A nanobody against a response regulatory domain

The surface covered by this nanobody lay on a response regulatory domain-containing protein from unclassified Ignavibacteria. It was a hydrophobic patch formed by strand residues and the end of the last helix, bordered by acidic side chains and a loop carrying a histidine. All structures and binding effects described here were computed, not measured, and may be mistaken.

Target sequence: MNILIVDDSPQIRINLKKFLSEIKGINVSGEAESSGDAVELINKIKPELIILDVELKNSSGFDVLKYVKKNMHSIVIMFTNHSSGYKNKAQAERADFFFDKTTELDKLLTTIKDLI

Starting nanobody: QVQLQESGGGLVQAGGSLRLSCAASGRTFGIKVTGWFRQAPGKEREFVATIYSRVDLTYYTDSVKGRFTISRDNAKNTVYLQMNSLKPDDTAVYYCAAARRVLGKQIHPSYYDYWGQGTQVTVSS

The predicted pose of the binder on its target:
């Protein structure tokens, strides 16, 4: 399973790669910090799963979500801070899963394990 | 070594309902995704709905949203398709399919490893 990480924090991406490396059957195939870079990589690598932050460098993860729901077959897990403020919009925009970065890392990892 | 058997097809008037069942037998432990596809005469097999075995995730093709509901009973190794408000355009052979790998939204027939033989659904006007 090829996973794309979209987050503008290098520390978050490093930590996610560390935890994901312990799960057999997955490969982190790319990383992006902005919606434009993410869309470019999504078209190139066609990931099966995207871990997507809402607040990106000069851009929004909701633009990536809309692009994917219209054009691609990837599963989208929103993984973000301030999750209470974004949950309704993520649901309306048809995110497949939505988790809080500060409290729900274990749920993210369990969901990925159950998908493999 | 997985066998899928569809049942519940038949003839029904427009506006009616049918419930399809897909019973899985054999080495069913590794099934991750089950889907329903349909094929009308002279057309390609098209995606209808999919359900994941271990997560709360389903997808539907646009033409059936709000009318069809996919569900599962893991204890019986059975997946259901409840079809309400049936239309003549829903007339097709309905196929159950299962896969051992998750490949995203899993809406393409080539992503599935096992197929049933199909059940005919005919909706009269």
């Amino acid at each position: 399973m090829n996973i794309l990480i979209v987050d503008d924090s290098p520390q978050i991406r490093i930590n996610l790669k560390k935890f994901l490396s312990e799960i057999k059957g997955i490969n982190v195939s790319g990383e992006a910090e902005s919606s434009g870079d993410a869309v470019e990589l999504i078209n190139k690598i066609k990931p099966e799963l995207i871990i997507l932050d809402v607040e990106l460098k000069n851009s929004s993860g909701f633009d990536v979500l809309k692009y994917v729901k219209k054009n691609m077959h990837s599963i989208v897990i929103m993984f973000t801070n301030h999750s209470s403020g974004y949950k309704n919009k993520a649901q309306a925009e048809r995110a497949d899963f939505f988790f809080d970065k500060t409290t729900e890392l274990d749920k993210l990892l369990t969901t990925i394990k159950d998908l493999i | 070594q997985v066998q899928l058997q569809e049942s519940g097809g038949g003839l029904v008037q427009a506006g009616g309902s049918l419930r399809l069942s897909c019973a899985a037998s054999g080495r069913t432990f590794g099934i991750k995704v089950t889907g329903w596809f349909r094929q009308a005469p002279g057309k390609e097999r098209e995606f209808v709905a999919t359900i994941y075995s271990r997560v709360d995730l389903t997808y539907y093709t646009d033409s059936v949203k709000g009318r069809f509901t996919i569900s599962r009973d893991n204890a019986k190794n059975t997946v259901y398709l409840q079809m309400n408000s049936l239309k003549p355009d829903d007339t097709a052979v309905y196929y159950c399919a299962a896969a051992r790998r998750v490949l995203g939204k899993q809406i393409h027939p080539s992503y599935y490893d096992y197929w049933g033989q199909g059940t005919q659904v005919t909706v009269s006007s």

Residues are numbered sequentially along each chain, not by an antibody scheme. At the start, the binder's CDR2 loop laid Tyr52, Val55 and Leu57 across target Ile75, Phe97 and Leu115, flanked by binder Arg54 on target Asp114 and binder Tyr59 on target Asp96. From CDR3, Val102 met target Met1 and Leu115, while Lys105 and Ile107 rested against target His73. Each variant was made from the best design so far, called the parent, and compared with it.

1. Changing aspartate 56 to tryptophan and tyrosine 59 to arginine, both in CDR2, was calculated to strongly disfavor complex formation. Asp56 had only grazed target Phe97, whereas Tyr59 had lain against target Asp96 and hydrogen-bonded to it. The variant could not be placed reliably on the target. Arginine can pair with aspartate in principle, but either the lost tyrosine or the bulky tryptophan could have spoiled the fit.

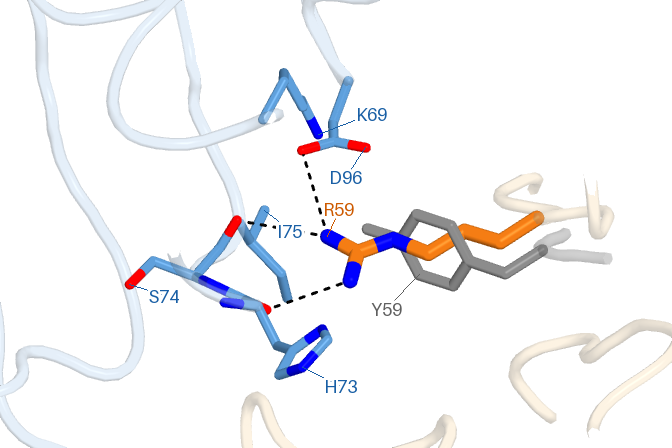
Tyrosine 59 to arginine, with the old side chain gray, the new one orange, and target residues including Ile75 and Asp96 blue. Dashes in these pictures mark polar contacts in a single prediction; the text goes by what most predictions agree on, which may be fewer bonds.

2. The variant with lysine 105 to proline and proline 109 to glutamate, in CDR3, had much lower predicted affinity than the parent. Lys105 had leaned on target His73 and shared a backbone hydrogen bond with it, while Pro109 had no lasting contact. No dependable pose emerged. Proline restricts the backbone and lacks an amide hydrogen, which may have disrupted that pairing, though the two changes were not separated.

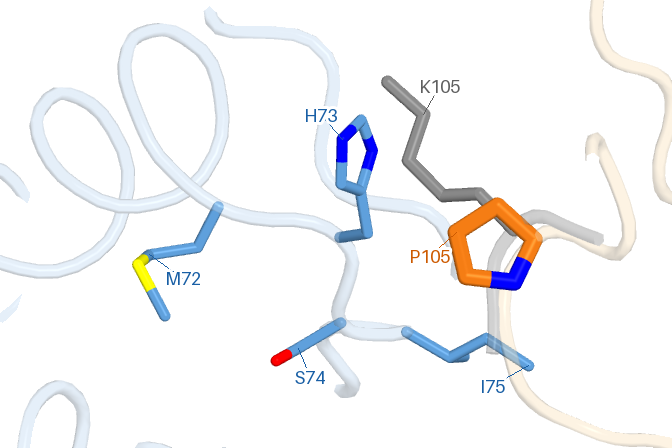
Lysine 105 to proline, beside target Met72, His73, Ser74 and Ile75.

3. For lysine 105 to serine alone, the prediction was that binding went sharply down. Serine could in principle keep the backbone bond to target His73, yet the binder's placement became uncertain. This suggested that the side chain mattered too, through its length, its charge or both.

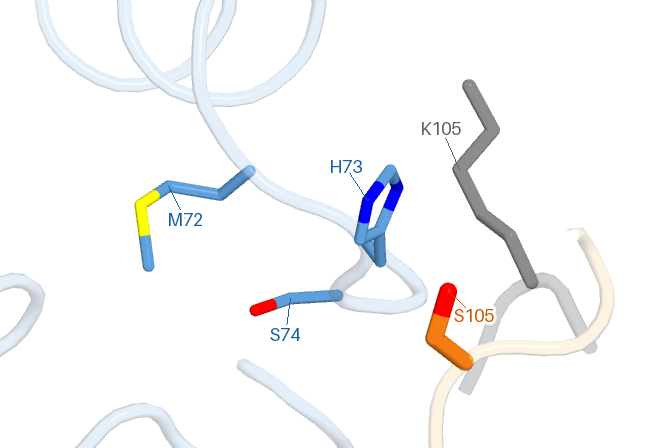
Lysine 105 to serine, laid onto the parent's pose near target Met72, His73 and Ser74.

4. The model indicated that glycine 104 to tyrosine weakened the interface. This CDR3 glycine had brushed target Glu48, His73 and Ile75, and with tyrosine there was no clear binding geometry. A large ring may not have fitted so close to the target, or the loop may have needed glycine's flexibility.

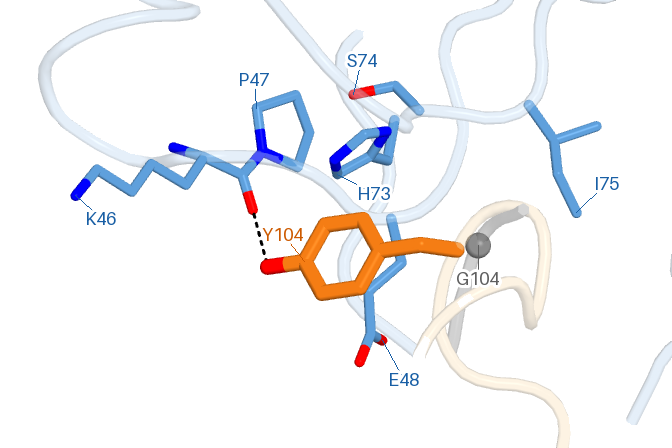
Glycine 104 to tyrosine, with target residues including Glu48, His73 and Ile75.

5. The modelled result of leucine 57 to histidine, in CDR2, was impaired binding. Leucine had touched target Ile75, Asp96 and Phe97. Histidine kept the latter two and hydrogen-bonded to the Asp96 backbone, but lost Ile75, and the binder shifted. CDR3 gained contacts with target His73, Ile75 and Arg94, and binder Lys65 moved away from the like charge of Arg94, but binder Tyr59 lost its hold on Asp96. The gains apparently did not repay the losses.

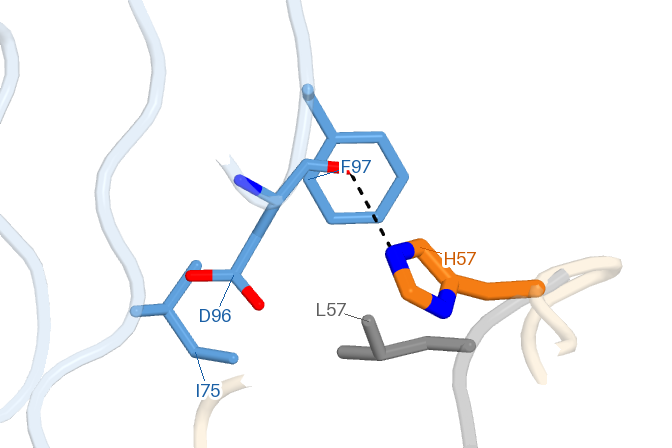
Leucine 57 to histidine, beside target Ile75, Asp96 and Phe97.

6. Calculations indicated that glycine 30 to serine in CDR1, together with arginine 100 to leucine in CDR3, favored complex formation. Neither position touched the target consistently before or after, and binder Lys32 lost its hydrogen bond to the backbone of target Ile116. The contacts therefore did not explain the gain, and neither change could be credited alone. Both were carried into the new parent.

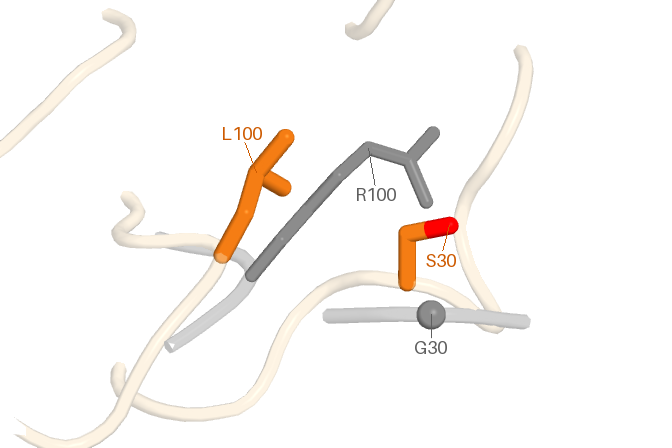
Glycine 30 to serine and arginine 100 to leucine, with no target residue near enough to draw.

7. With lysine 32 to tyrosine and tyrosine 59 to isoleucine, predicted affinity was far below the parent's. Lys32, in CDR1, had by now only skimmed target Ile116, while Tyr59 still held target Asp96. The variant had no trustworthy pose. Isoleucine cannot supply tyrosine's side-chain hydrogen bond, a plausible cost, although the new ring at position 32 may also have contributed.

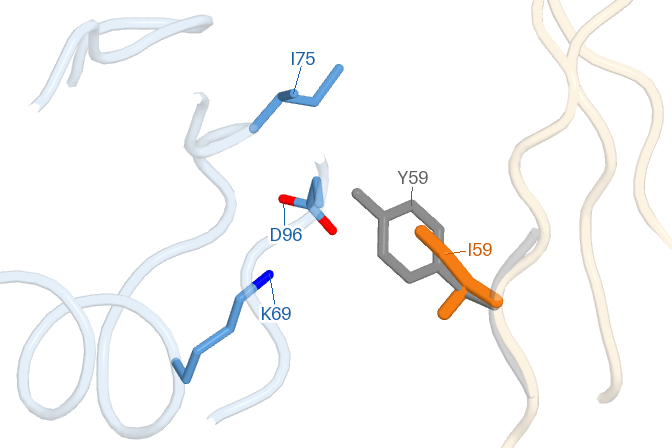
Tyrosine 59 to isoleucine, laid onto the parent's pose near target Lys69, Ile75 and Asp96.

8. The call for tyrosine 52 to histidine was a steep fall in predicted binding. This CDR2 tyrosine had rested on target Ile75, and its replacement left the complex poorly defined. Histidine is also aromatic, but it is smaller and more polar, and probably made a poor cover for an aliphatic side chain.

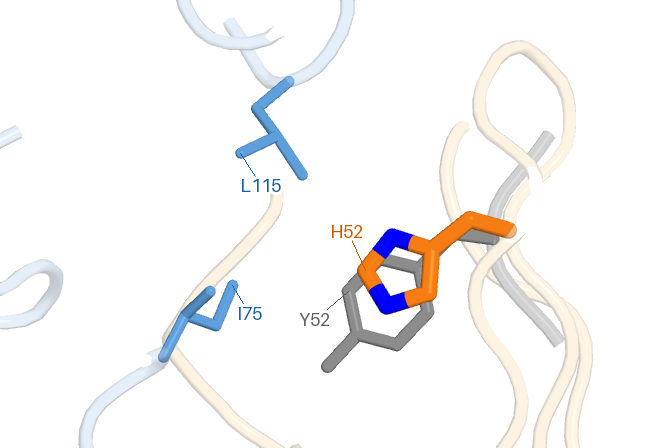
Tyrosine 52 to histidine, beside target Ile75 and Leu115.

9. According to the model, valine 102 to tyrosine greatly weakened the interface. The CDR3 valine had nestled against target Met1 and Leu115, and no convincing arrangement was found with tyrosine. A spot suited to a compact hydrophobic group likely had too little room for a long ring with a polar tip.

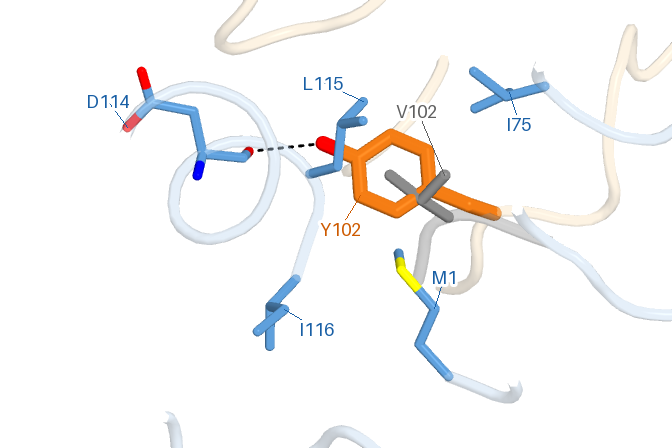
Valine 102 to tyrosine, with target residues including Met1, Ile75 and Leu115.

10. For tyrosine 59 to phenylalanine with glycine 104 to serine, the model returned severely impaired binding. Phenylalanine lacked the hydroxyl for bonding to target Asp96, and serine added a side chain where glycine had lightly met target Glu48, His73 and Ile75. No reliable pose remained. Both changes were chemically modest, and either or both could have been responsible.

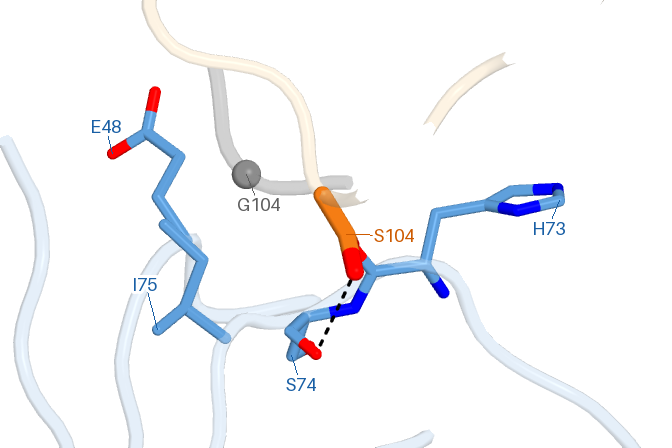
Glycine 104 to serine, beside target Glu48, His73, Ser74 and Ile75.

11. Tyrosine 52 to methionine combined with valine 102 to isoleucine was computed to heavily disfavor complex formation. The parent residues had covered target Ile75 and the Met1 and Leu115 pair, respectively, but the variant's contacts could not be assigned with confidence. Both replacements were hydrophobic, so shape seemed to matter at one or both positions.

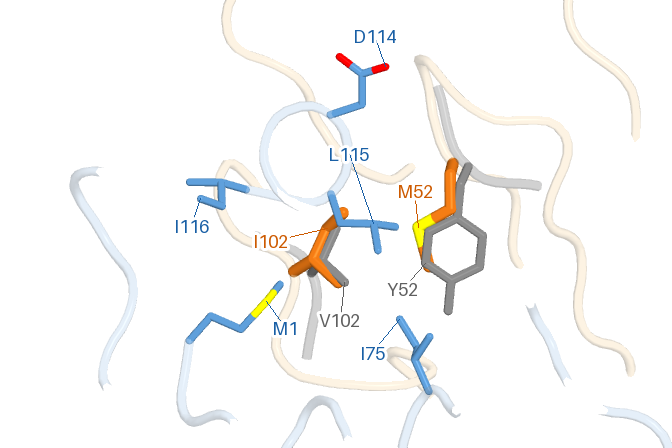
Tyrosine 52 to methionine and valine 102 to isoleucine, near target Met1, Ile75 and Leu115.

12. The lysine 105 to tyrosine variant had much lower expected affinity than the parent. Where lysine had lain along target His73, tyrosine gave no settled pose. Taken with the serine result, this suggested that bulk alone could not replace a flexible, positively charged chain.

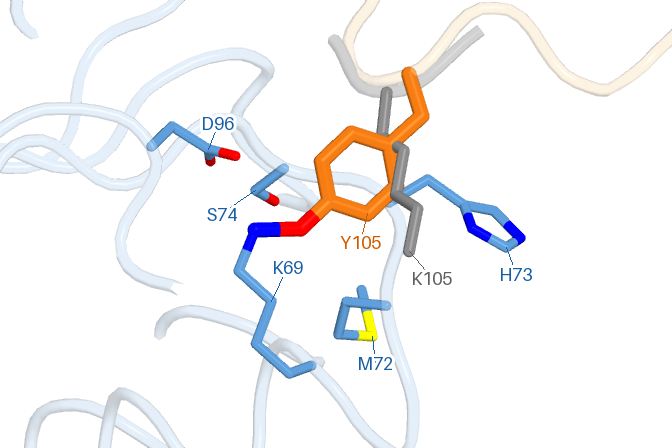
Lysine 105 to tyrosine, with target residues including Lys69, Met72 and His73.

13. For histidine 108 to lysine, in CDR3, predicted binding went up. Histidine had made no persistent contact, whereas lysine just reached target His73. Its longer chain may have extended the binder's cover of that loop, though so light a touch was only a partial explanation. Lys108 was carried forward.

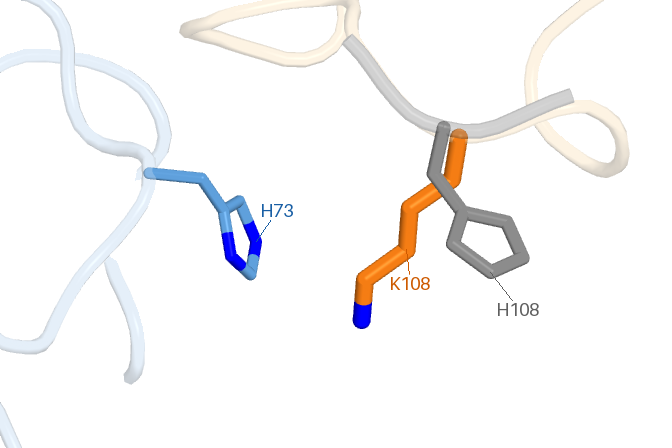
Histidine 108 to lysine, beside target His73.

14. In the model, lysine 105 to arginine strengthened the interface. Arginine preserved the packing and backbone pairing with target His73 and added hydrogen bonds to the backbones of target Lys69 and Met72. Its guanidinium group can donate to several carbonyl oxygens at once, which probably outweighed its closeness to the positive charge of Lys69. This variant became the parent.

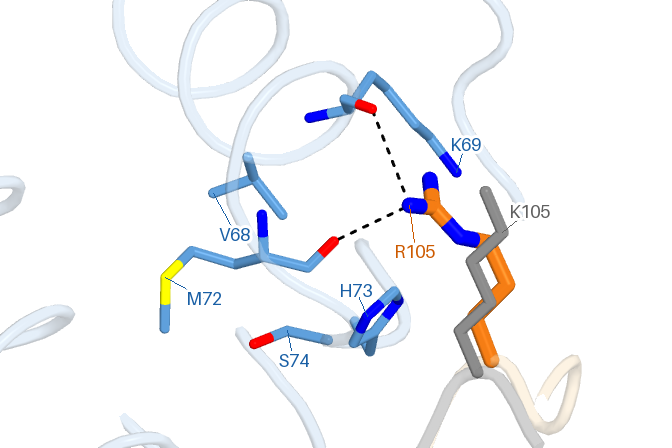
Lysine 105 to arginine, with target residues including Lys69, Met72 and His73.

15. The computed outcome for aspartate 56 to tyrosine was essentially unaltered binding. Both residues made only glancing contact with target Phe97. This CDR2 position seemed peripheral enough to trade a charge for a ring without consequence, and the parent kept its aspartate.

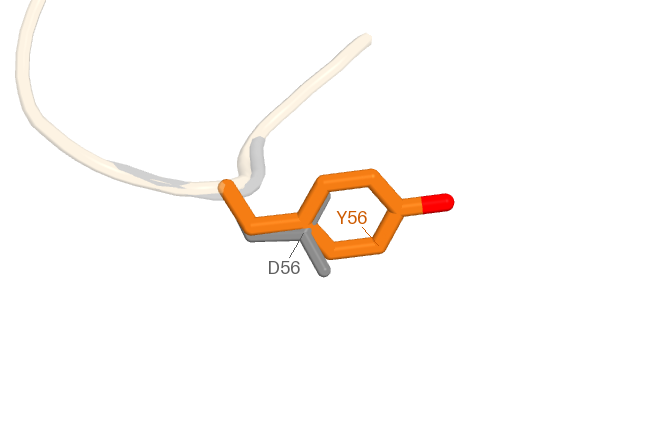
Aspartate 56 to tyrosine, with no target residue near enough to draw.

16. Calculations indicated that leucine 103 to isoleucine was about neutral toward complex formation. Either isomer at this CDR3 position merely brushed target Glu48 and His73, so moving the branch point presumably had little packing to alter. The change was not retained.

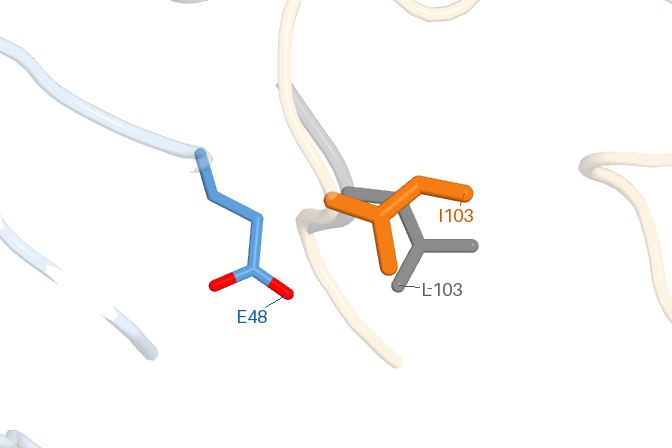
Leucine 103 to isoleucine, beside target Glu48.

17. Leucine 57 to histidine, now made in the current parent, gave lower predicted affinity. Histidine again stayed against target Asp96 and Phe97 and lost Ile75, this time without gaining a hydrogen bond. The same loss in two backgrounds supported the inference that leucine's nonpolar contact with Ile75 mattered.

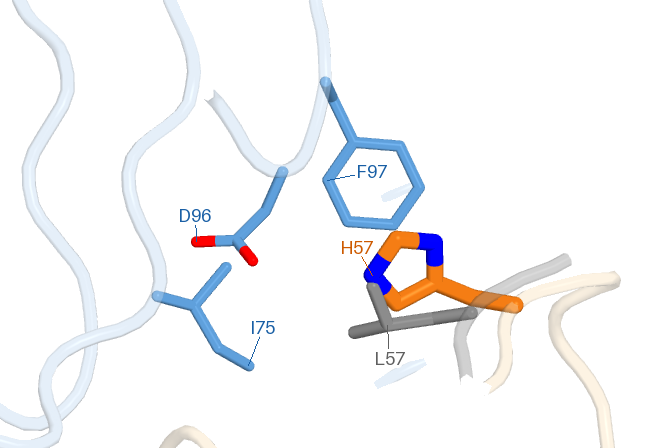
Leucine 57 to histidine, with target Ile75, Asp96 and Phe97.

18. The call for arginine 105 to glutamine was that predicted binding went down. Glutamine kept the packing and backbone bond with target His73 and found a hydrogen bond to the backbone of target Ser74. However, the bonds to target Lys69 and Met72 disappeared, and binder Lys108 no longer lay against His73. A flexible neutral chain seemed able to hold the pose without matching arginine's reach, and Arg105 stayed.

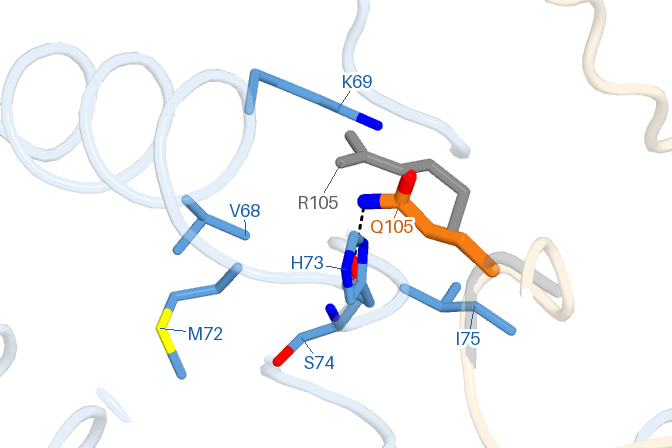
Arginine 105 to glutamine, with target residues including Lys69, Met72, His73 and Ser74.

The best design was variant 14, which combined glycine 30 to serine, arginine 100 to leucine, lysine 105 to arginine and histidine 108 to lysine. It was predicted to bind far better than the starting nanobody, and its interface was modelled with confidence.

Final nanobody: QVQLQESGGGLVQAGGSLRLSCAASGRTFSIKVTGWFRQAPGKEREFVATIYSRVDLTYYTDSVKGRFTISRDNAKNTVYLQMNSLKPDDTAVYYCAAALRVLGRQIKPSYYDYWGQGTQVTVSS

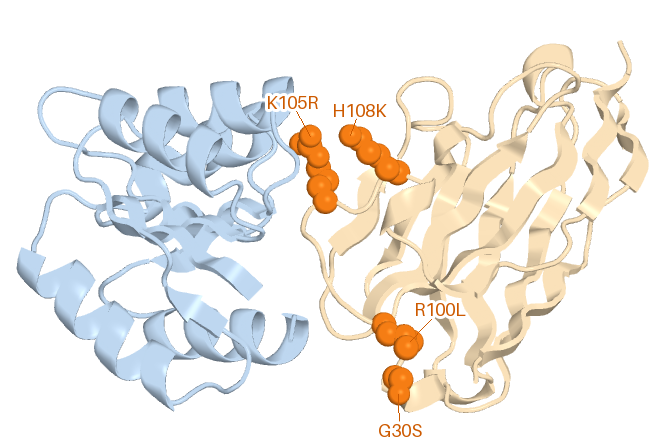
The whole final complex, with the target pale blue, the binder pale orange and the side chains that differ from the start as orange spheres.

Overall, the predictions favored a binder that covered the target's Met1, Ile75, Phe97 and Leu115 with closely fitted, largely nonpolar side chains: tyrosine at 52, leucine at 57 and a compact valine at 102. Binder Arg54, Val55 and Ile107 also contacted the target but were never varied. Tyrosine at 59, bonded to target Asp96, appeared worth keeping, although it was only ever replaced alongside another change.

At the target's His73 loop, the predictions favored backbone pairing supported by long, positively charged side chains. Arginine did best at binder position 105, and Lys108 both touched and hydrogen-bonded to His73 in the final model. Ser30 and Leu100 helped as a pair for reasons the contacts did not reveal, while positions 56 and 103 each tolerated a change without benefit. The predictions argued against histidine at 52 or 57, a bulky ring at 102 or in place of Gly104, and a short or aromatic side chain at 105.